The target is a retroviral aspartyl protease from the TACK group, or possibly one domain of it: MARRVVGGVGLRTEAKSISVEALFDTGVTKSYLSSRLADELGYVKYREPRKVMLAVENMEGLVIGYITAGVMINGCELPLEHTFGVVEGLRHNVIIGMDIMEPYDIELDVREGKVKFRRFPPTLEIV

The starting design is a 65-residue minibinder: SFLDLLSPEERYEELVSQEAFLLKHFKAYDKEHGVSLTSREAQKEVLKELAKKYPFVQYHLDKIQ

Folding the sequences together gives this model.
């Protein structure tokens, strides 16, 4: 059963930085941004939009382009930018999938509604 | 650059592939050396070593700052 937690994410492009609410979902392989948010940040449009099945609520979506952005989670900027698919009409601003969560050992605590780094950052003894 | 020769759809796939490759190496490096992924010095060190073998890595190294 997929786990879902809502949490804040920072997104940084050459044009601007924003903080938005994201859906973290272990049932989603790829990470996405809504077209509404991507319009604000600037994105690269596809010539031929592509249909995808979004695991969230078994909805079909239309990927219309991509955007590359720096990502901040829990006050930690991830070392590499991430390239997101831009989905037309996505209900969430951002969906964070396993393509981000698995490499960075990010885990979801559904009970507490928290996003946690298992080993990253390596020191979690913050006073 | 090589990315400039690609269509938008191809560029997406290539960037996703490159990012996945680099993340794999960061995770392996961190596990082997006990170095935090939040350490810019360690991140740059890994990318500099990889750029010697894989020219596409220079693009990512230039952006880490």
């Amino acid at each position: 059963m997929a786990r879902r937690v809502v949490g804040g994410v920072g997104l940084r492009t050459e044009a601007k930085s924003i903080s938005v609410e994201a859906l973290f979902d272990t049932g989603v392989t790829k990470s996405y941004l809504s077209s509404r948010l991507a319009d604000e940040l600037g994105y690269v449009k596809y010539r031929e939009p592509r249909k995808v099945m979004l695991a969230v609520e078994n909805m079909e979506g239309l990927v219309i382009g991509y955007i590359t952005a720096g990502v901040m989670i829990n006050g930690c900027e991830l070392p590499l930018e991430h390239t997101f698919g831009v989905v037309e009409g996505l209900r969430h601003n951002v969906i964070i999938g396993m393509d981000i969560m698995e490499p960075y050992d990010i885990e979801l605590d559904v009970r507490e509604g928290k996003v946690k780094f298992r080993r990253f950052p390596p020191t979690l003894e913050i006073v | 650059s090589f990315l400039d020769l690609l269509s938008p759809e191809e560029r997406y796939e290539e960037l996703v592939s490159q990012e996945a490759f680099l993340l794999k190496h960061f995770k392996a490096y961190d596990k082997e050396h006990g170095v935090s992924l939040t350490s810019r010095e360690a991140q740059k060190e890994v990318l500099k070593e990889l750029a010697k073998k894989y020219p596409f890595v220079q693009y990512h190294l230039d952006k880490i700052q």

The site runs across several strands and their neighbouring loops. At one end, target Y46, Y66 and T83 form a largely aromatic surface, with K30 and R50 nearby. At the other, target P79, L80, P103, Y104 and F120 offer a hydrophobic patch bordered by the acidic E81, E102 and D105. All structures and outcomes here are computed predictions, with nothing measured at the bench.

The binder lays its first helix across both regions. Its P8, R11, Y12 and L15 cover the aromatic end, E19 hydrogen-bonds to target T83 in the middle, and L22, L23 and F26 gather around target L80. Binder L37 in the following loop, Q43 in helix 2 and K63 in helix 3 add contacts at the edges. This design is the first baseline, and an edit is carried forward only when its variant outranks the baseline of the moment.

Trial 1, L15V/L23R, ranks lower than the baseline. Binder L15 rests against target Y66 and T83, whereas the shorter valine only grazes T83. Arginine at 23 stays against target P103 and Y104 and hydrogen-bonds to H82, but gives up L80. Both edits remove hydrophobic contact, so either could be responsible.

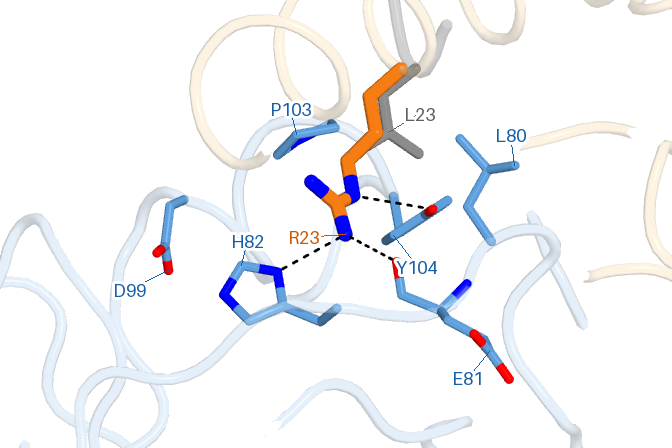
L23R is shown among target L80, H82, P103 and Y104, with the old side chain gray, the new one orange and target residues blue. Only one of the repeated predictions is pictured each time, with dashes for its possible hydrogen bonds; the description keeps to bonds found in a majority of the models.

In trial 2, Y12R/L15F is expected to be a far weaker binder. The original residues share target Y66 and T83, and binder Y12 also meets target Y46. The variant cannot be placed reliably, so its contacts are unknown. Exchanging a ring for a charge while enlarging its neighbour plausibly spoils the fit to this aromatic surface.

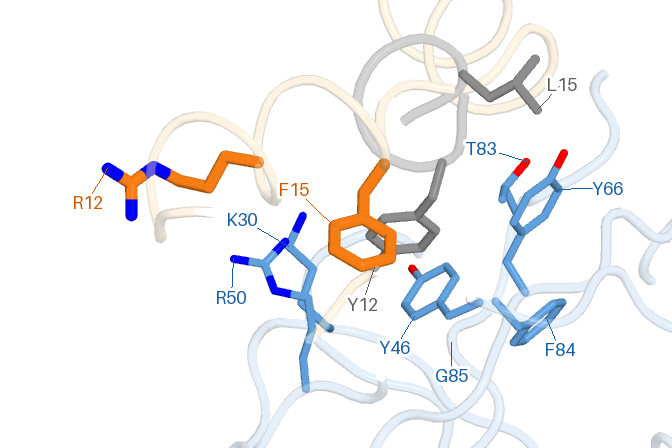
Y12R/L15F is laid onto the earlier design's pose, near target Y46, Y66 and T83.

Trial 3 makes E13A/F26Y, and predicted affinity is much lower. Alanine cannot keep the salt bridge from binder E13 to target R50, and tyrosine adds a hydroxyl to a ring that lies against the nonpolar target P79 and L80. No dependable binding mode emerges, and the two effects cannot be separated.

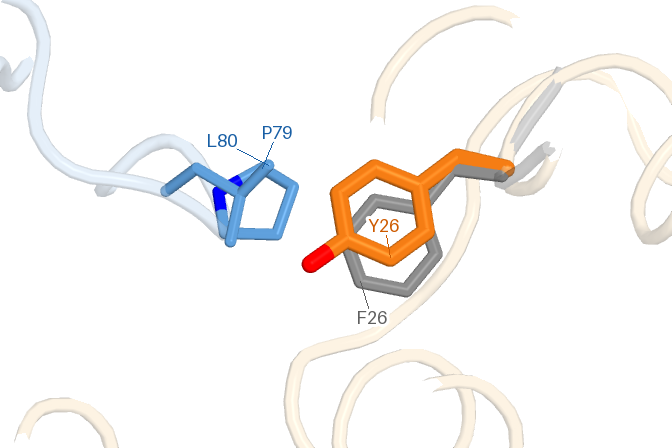
F26Y is superimposed on the earlier design's pose beside target P79 and L80.

L15P/S36F, in trial 4, ranks far worse. Binder S36 only brushes target F120 from the loop, while L15 sits within the main binding helix against target Y66 and T83. The variant's position on the target is uncertain. Proline is the natural suspect, since it removes a backbone hydrogen bond and tends to kink a helix, but it is not tested alone.

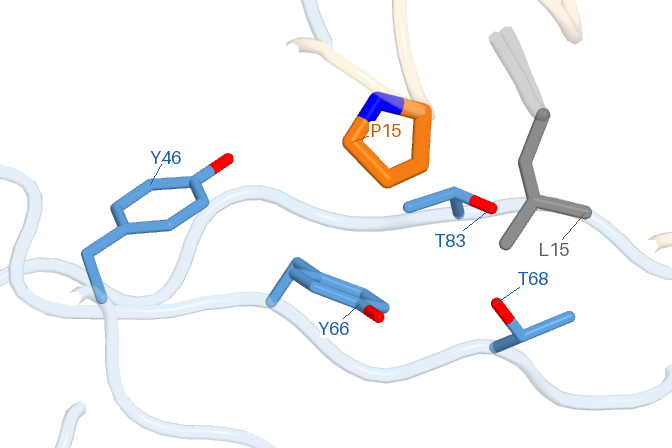
L15P is shown with target Y46, Y66, T68 and T83.

Trial 5, Y12W/L37F, underperforms by a wide margin in silico. The tryptophan leaves target Y46 and spreads over K30, Y32, V63, F84 and G85, while binder F37 keeps target F120 and adds P79. Elsewhere, binder R11 and K27 lose their hydrogen bonds to target Y66 and the E102 backbone, and binder E19 no longer packs against target T83. The larger rings may gain their contacts at the expense of how the whole helix sits.

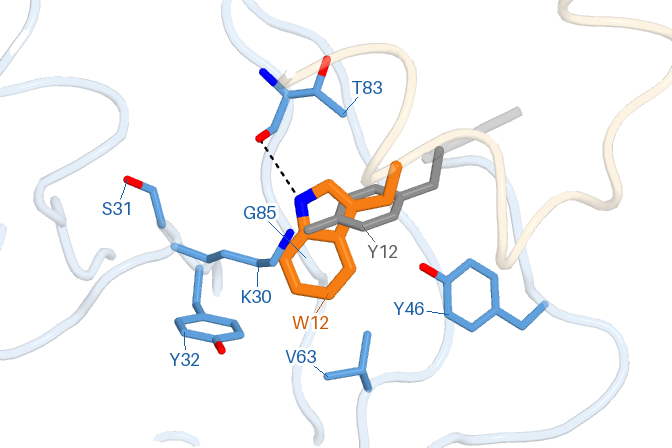
Y12W is shown amid target K30, Y32, Y46, V63, T83 and G85.

With Y12W/E19K in trial 6, predicted affinity drops sharply. There is no trustworthy pose to inspect, but the baseline suggests a reason. Binder E19 hydrogen-bonds to both the side chain and the backbone of target T83, and lysine cannot replace a carboxylate as an acceptor. The bulk of the tryptophan may contribute as well.

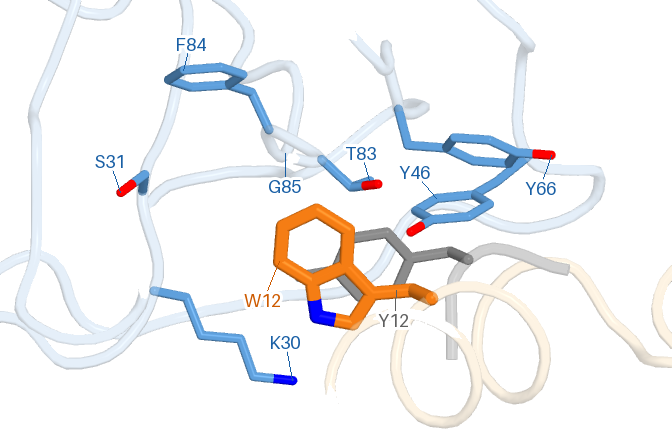
Y12W appears beside target K30, Y46, Y66, T83 and F84.

Trial 7 is the single edit V16E, which ranks lower. Binder V16 makes only glancing contact with target K30 and T83. Glutamate forms a salt bridge with K30 but also comes close to target D99. That repulsion, together with the cost of stripping water from a charge, probably outweighs the new pairing.

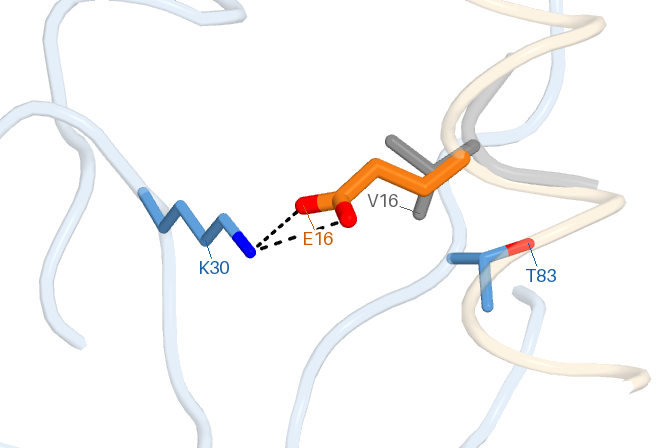
V16E is shown next to target K30 and T83.

In trial 8, E19H is expected to bind far more weakly. Histidine touches target L80 and hydrogen-bonds to the E81 backbone, abandoning the glutamate's contacts with H82 and T83. Binder L15 also loses target T83, and binder K27 its bond to the target E102 backbone. Because this edit stands alone, it shows how much position 19 matters, most likely because the bonds to T83 hold the middle of the helix in register.

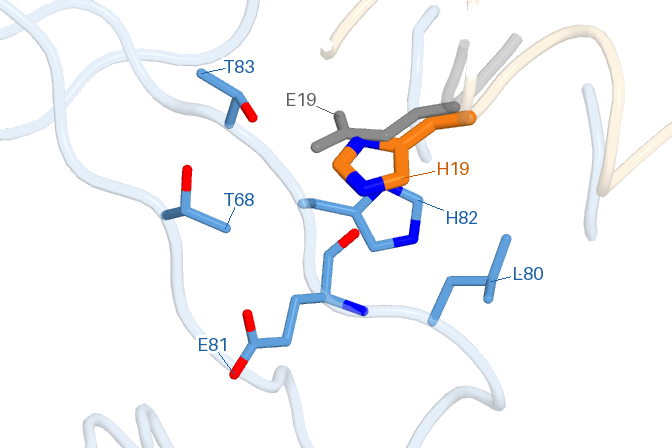
E19H is shown with target L80, E81, H82 and T83.

Trial 9, L22I, ranks higher and becomes the baseline. Both side chains lie against target L80, but with isoleucine present binder E19 also reaches L80, while binder F26 comes away from target P79 and L80. The branch nearer the backbone may adjust the fit around that leucine, though the contacts do not clearly explain the gain.

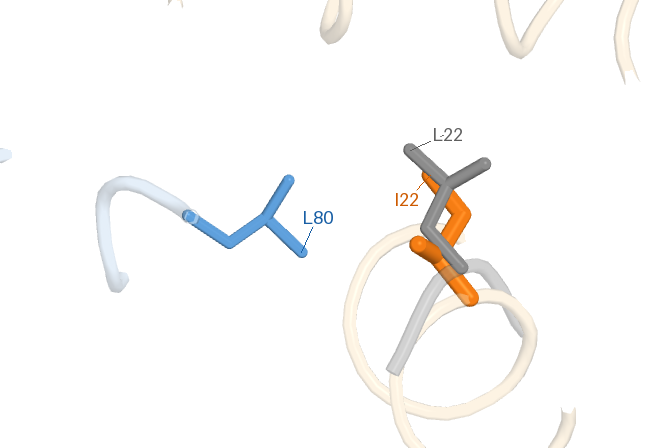
L22I is shown against target L80.

Trial 10 adds P8I to the I22 baseline and ranks worse. Isoleucine keeps the proline's contacts with target V44 and Y46 and extends to Y66. However, binder R11 loses its hydrogen bond to that tyrosine, and binder D30 a salt bridge with target R119. Proline suits the first turn of a helix, and a bulkier replacement may disturb this end of the interface.

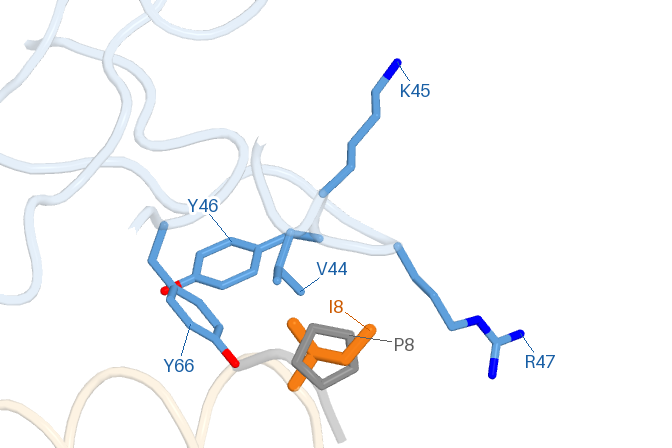
P8I is shown near target V44, Y46, R47 and Y66.

Y12W/L15F, in trial 11, ranks far below the baseline. Phenylalanine retains the leucine's partners, target Y66 and T83, while tryptophan again trades target Y46 for the surface around K30, Y32 and V63. Binder P8 loses target V44, and the hydrogen bond from binder R11 to target Y66 disappears. Every variant carrying W12 has fared much worse, which suggests that the indole is too large, although it always comes with another edit.

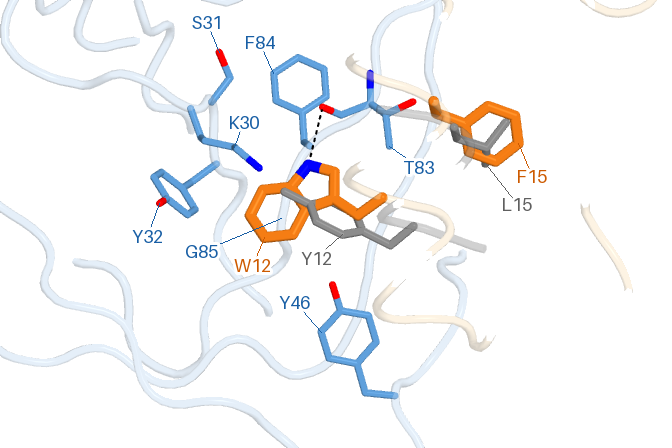
Y12W/L15F is shown with target K30, Y32, Y46, T83 and G85.

Trial 12, R11V, leaves predicted affinity about the same, so the baseline keeps arginine. Valine still touches target Y66 but cannot hydrogen-bond to it, and binder L15 slips off that ring. The hydrogen bond therefore looks dispensable, and its loss alone is unlikely to explain the earlier setbacks.

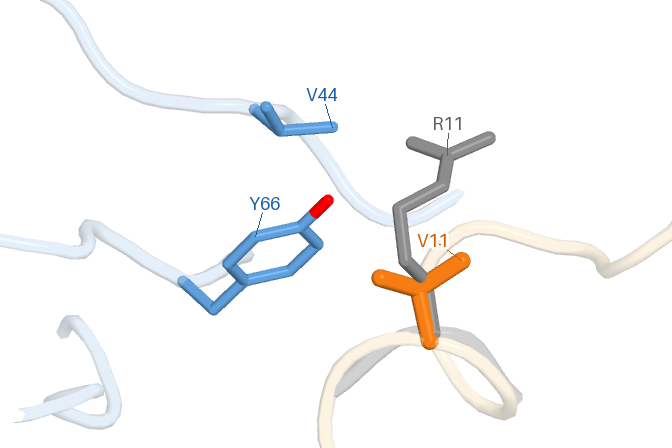
R11V is shown beside target V44 and Y66.

In trial 13, Y12F ranks level with the baseline and is not kept. Phenylalanine preserves the contacts with target Y46, Y66 and T83 and also touches K30 and G85. A six-membered ring of the same shape seems sufficient here, with little owed to the hydroxyl.

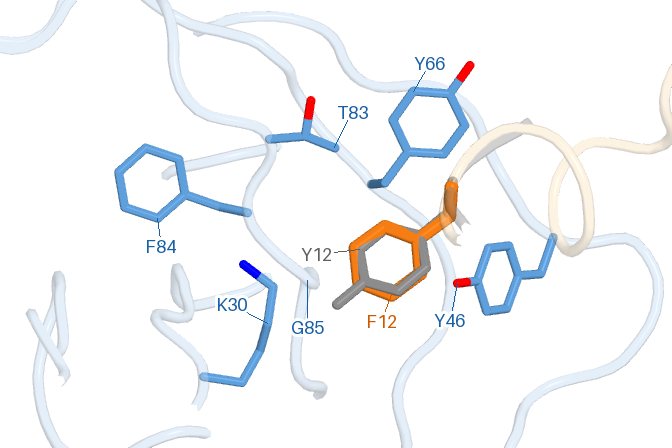
Y12F is shown among target K30, Y46, Y66, T83 and G85.

Trial 14, L37P/Q43H, outperforms the baseline in silico, and both edits are carried forward with I22. Binder residue 37 moves from target F120 to Y104. Histidine at 43 stays on target P79, without the glutamine's hydrogen bond to the P122 backbone. Between them, binder T38 now settles against target C76 and F117, and binder R40 hydrogen-bonds to the backbone of target L78. Proline may stiffen the loop in a shape that suits this patch, but neither edit can be credited separately.

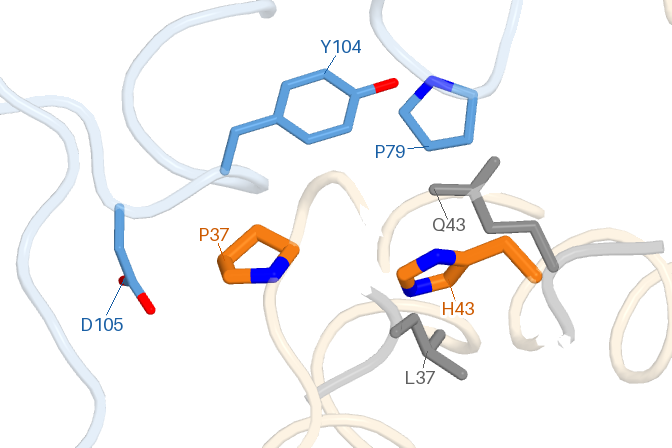
L37P/Q43H is shown near target P79, Y104 and D105, with the old binder laid onto the new pose.

H43M, in trial 15, makes no appreciable difference to the ranking, and histidine stays. Methionine covers target P79 just as histidine does. Binder R40 loses its bond to target L78, while binder F26 gains contact with target Y104. Position 43 apparently does not depend on the imidazole ring.

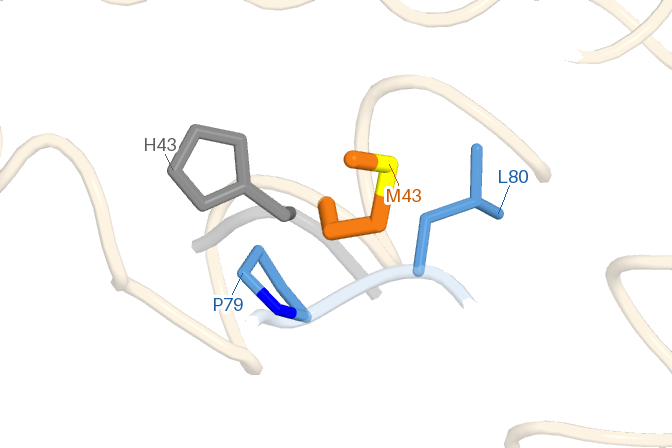
H43M is shown beside target P79 and L80.

Trial 16 makes S39K/H43L, which is expected to be a much weaker binder. Binder S39 scarcely meets target P79, whereas lysine reaches F120 and brings its positive charge close to target R119. Leucine at 43 contacts target P79 and L80. Meanwhile binder P37 loses target Y104, and binder T38 loses target C76 and F117. Charge repulsion could be displacing the loop, though the branched leucine may also play a part.

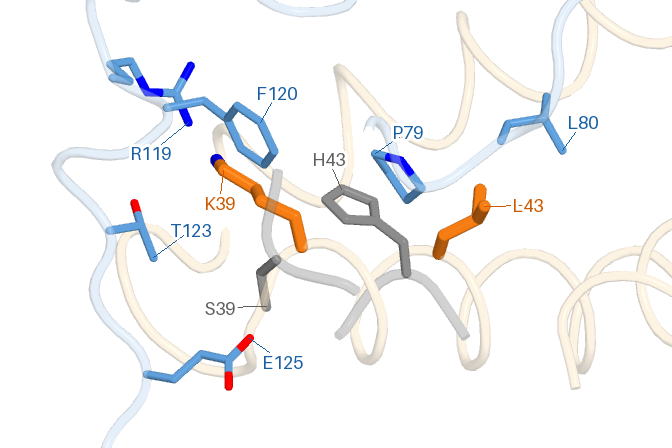
S39K/H43L is shown with target P79, L80, R119 and F120.

In trial 17, D30A performs on a par with the baseline in silico and is not adopted. Neither side chain makes a lasting contact with the target from this spot late in helix 1. The binder's loop picks up contacts with target Y104, D105 and F120 while its R40 lets go of target L78, with no evident net effect.

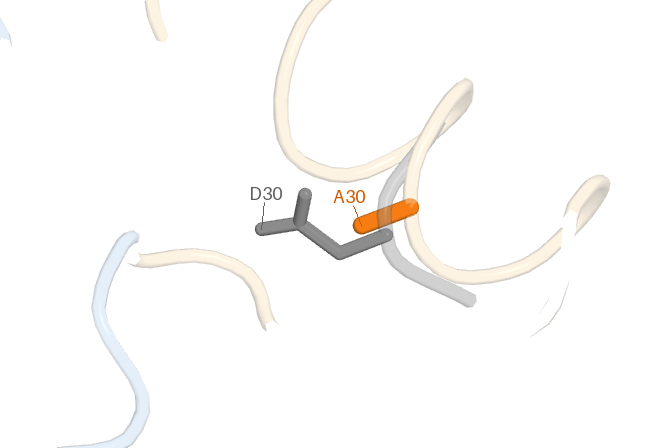
D30A is shown with no target residue close enough to draw.

Predicted affinity is essentially unchanged by P8D/S36N in trial 18, and the baseline stands. Aspartate keeps target V44 and Y46 but not R47, and binder E9 loses its hydrogen bonds to the backbone of target R47 and E48. Asparagine at 36 only skims target R119 and F120. Like proline, aspartate is comfortable at the start of a helix, which may be why it is tolerated where isoleucine is not.

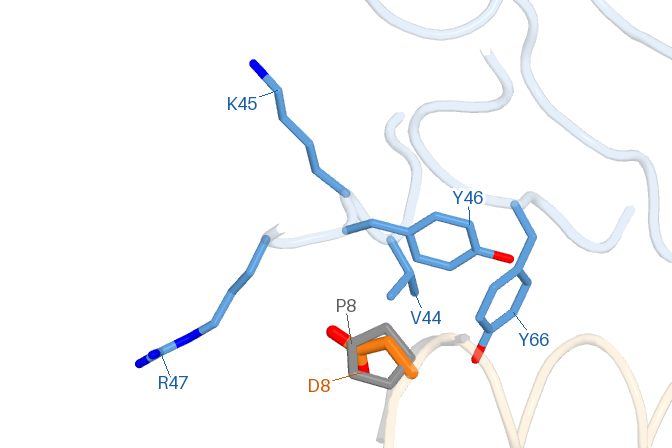
P8D is shown near target V44, Y46, R47 and Y66.

Trial 19, K63H, ranks about the same and is not retained. Binder K63 reaches from helix 3 to form a salt bridge with target E81, which histidine hardly touches. Binder Q65 gains a contact with target R12. The salt bridge seems to contribute little, as is common for charge pairs at the rim of an interface.

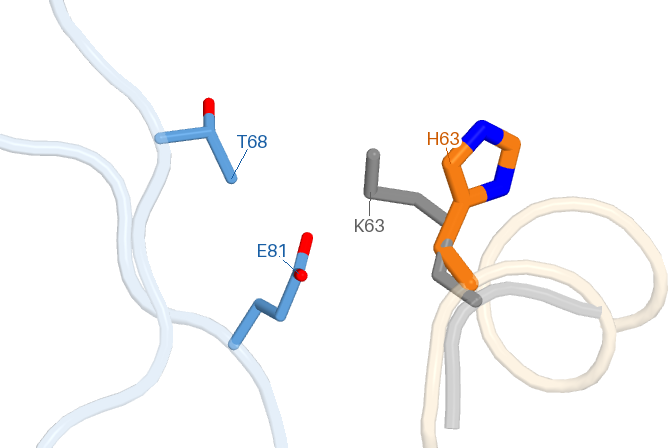
K63H is shown beside target T68 and E81.

The best design overall is the trial 14 variant, which carries L22I/L37P/Q43H and ranks far higher than the start, with a confidently predicted interface: SFLDLLSPEERYEELVSQEAFILKHFKAYDKEHGVSPTSREAHKEVLKELAKKYPFVQYHLDKIQ

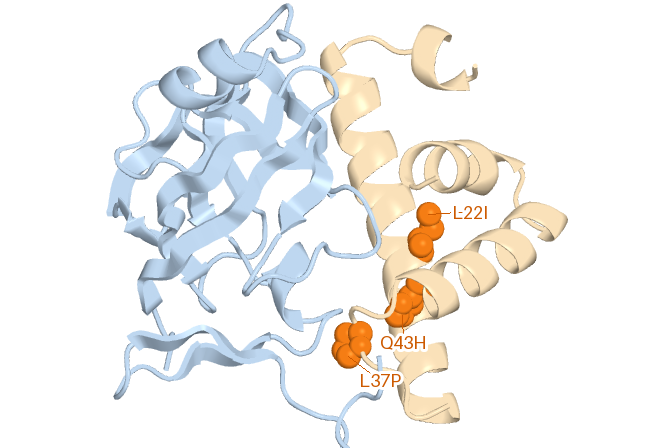
The whole final complex is shown with the target pale blue, the binder pale orange and the side chains that differ from the start as orange spheres.

Against this target, the predictions favor a binder whose first helix spans the site and is anchored in the middle by E19, hydrogen-bonded to target T83. At the aromatic end they favor tyrosine or phenylalanine at binder position 12 and leucine at 15, facing target Y66 and T83, with proline or aspartate at 8 beside target Y46. At the other end they favor aliphatic side chains around target L80, with isoleucine preferred to leucine at binder position 22 and leucine retained at 23. In the best design, binder P37 and T38 bring the loop onto target Y104, C76 and F117, and histidine or methionine serves at 43 against target P79. Complementary charges flank this core, with binder E13 paired to target K30 and binder K27 to target E102 and D105, while binder positions 11, 30 and 63 tolerate the substitutions tried.

The predictions argue most directly against giving up binder E19, placing an acid at 16 near target D99, or putting isoleucine at 8. On the less certain evidence of paired edits, they also disfavor tryptophan or arginine at 12, proline or a change of size at 15, arginine at 23, E13A together with F26Y, and a lysine at 39 near target R119. Extra contact from a larger side chain does not by itself raise predicted affinity, and keeping the helix and loop well seated appears to matter more.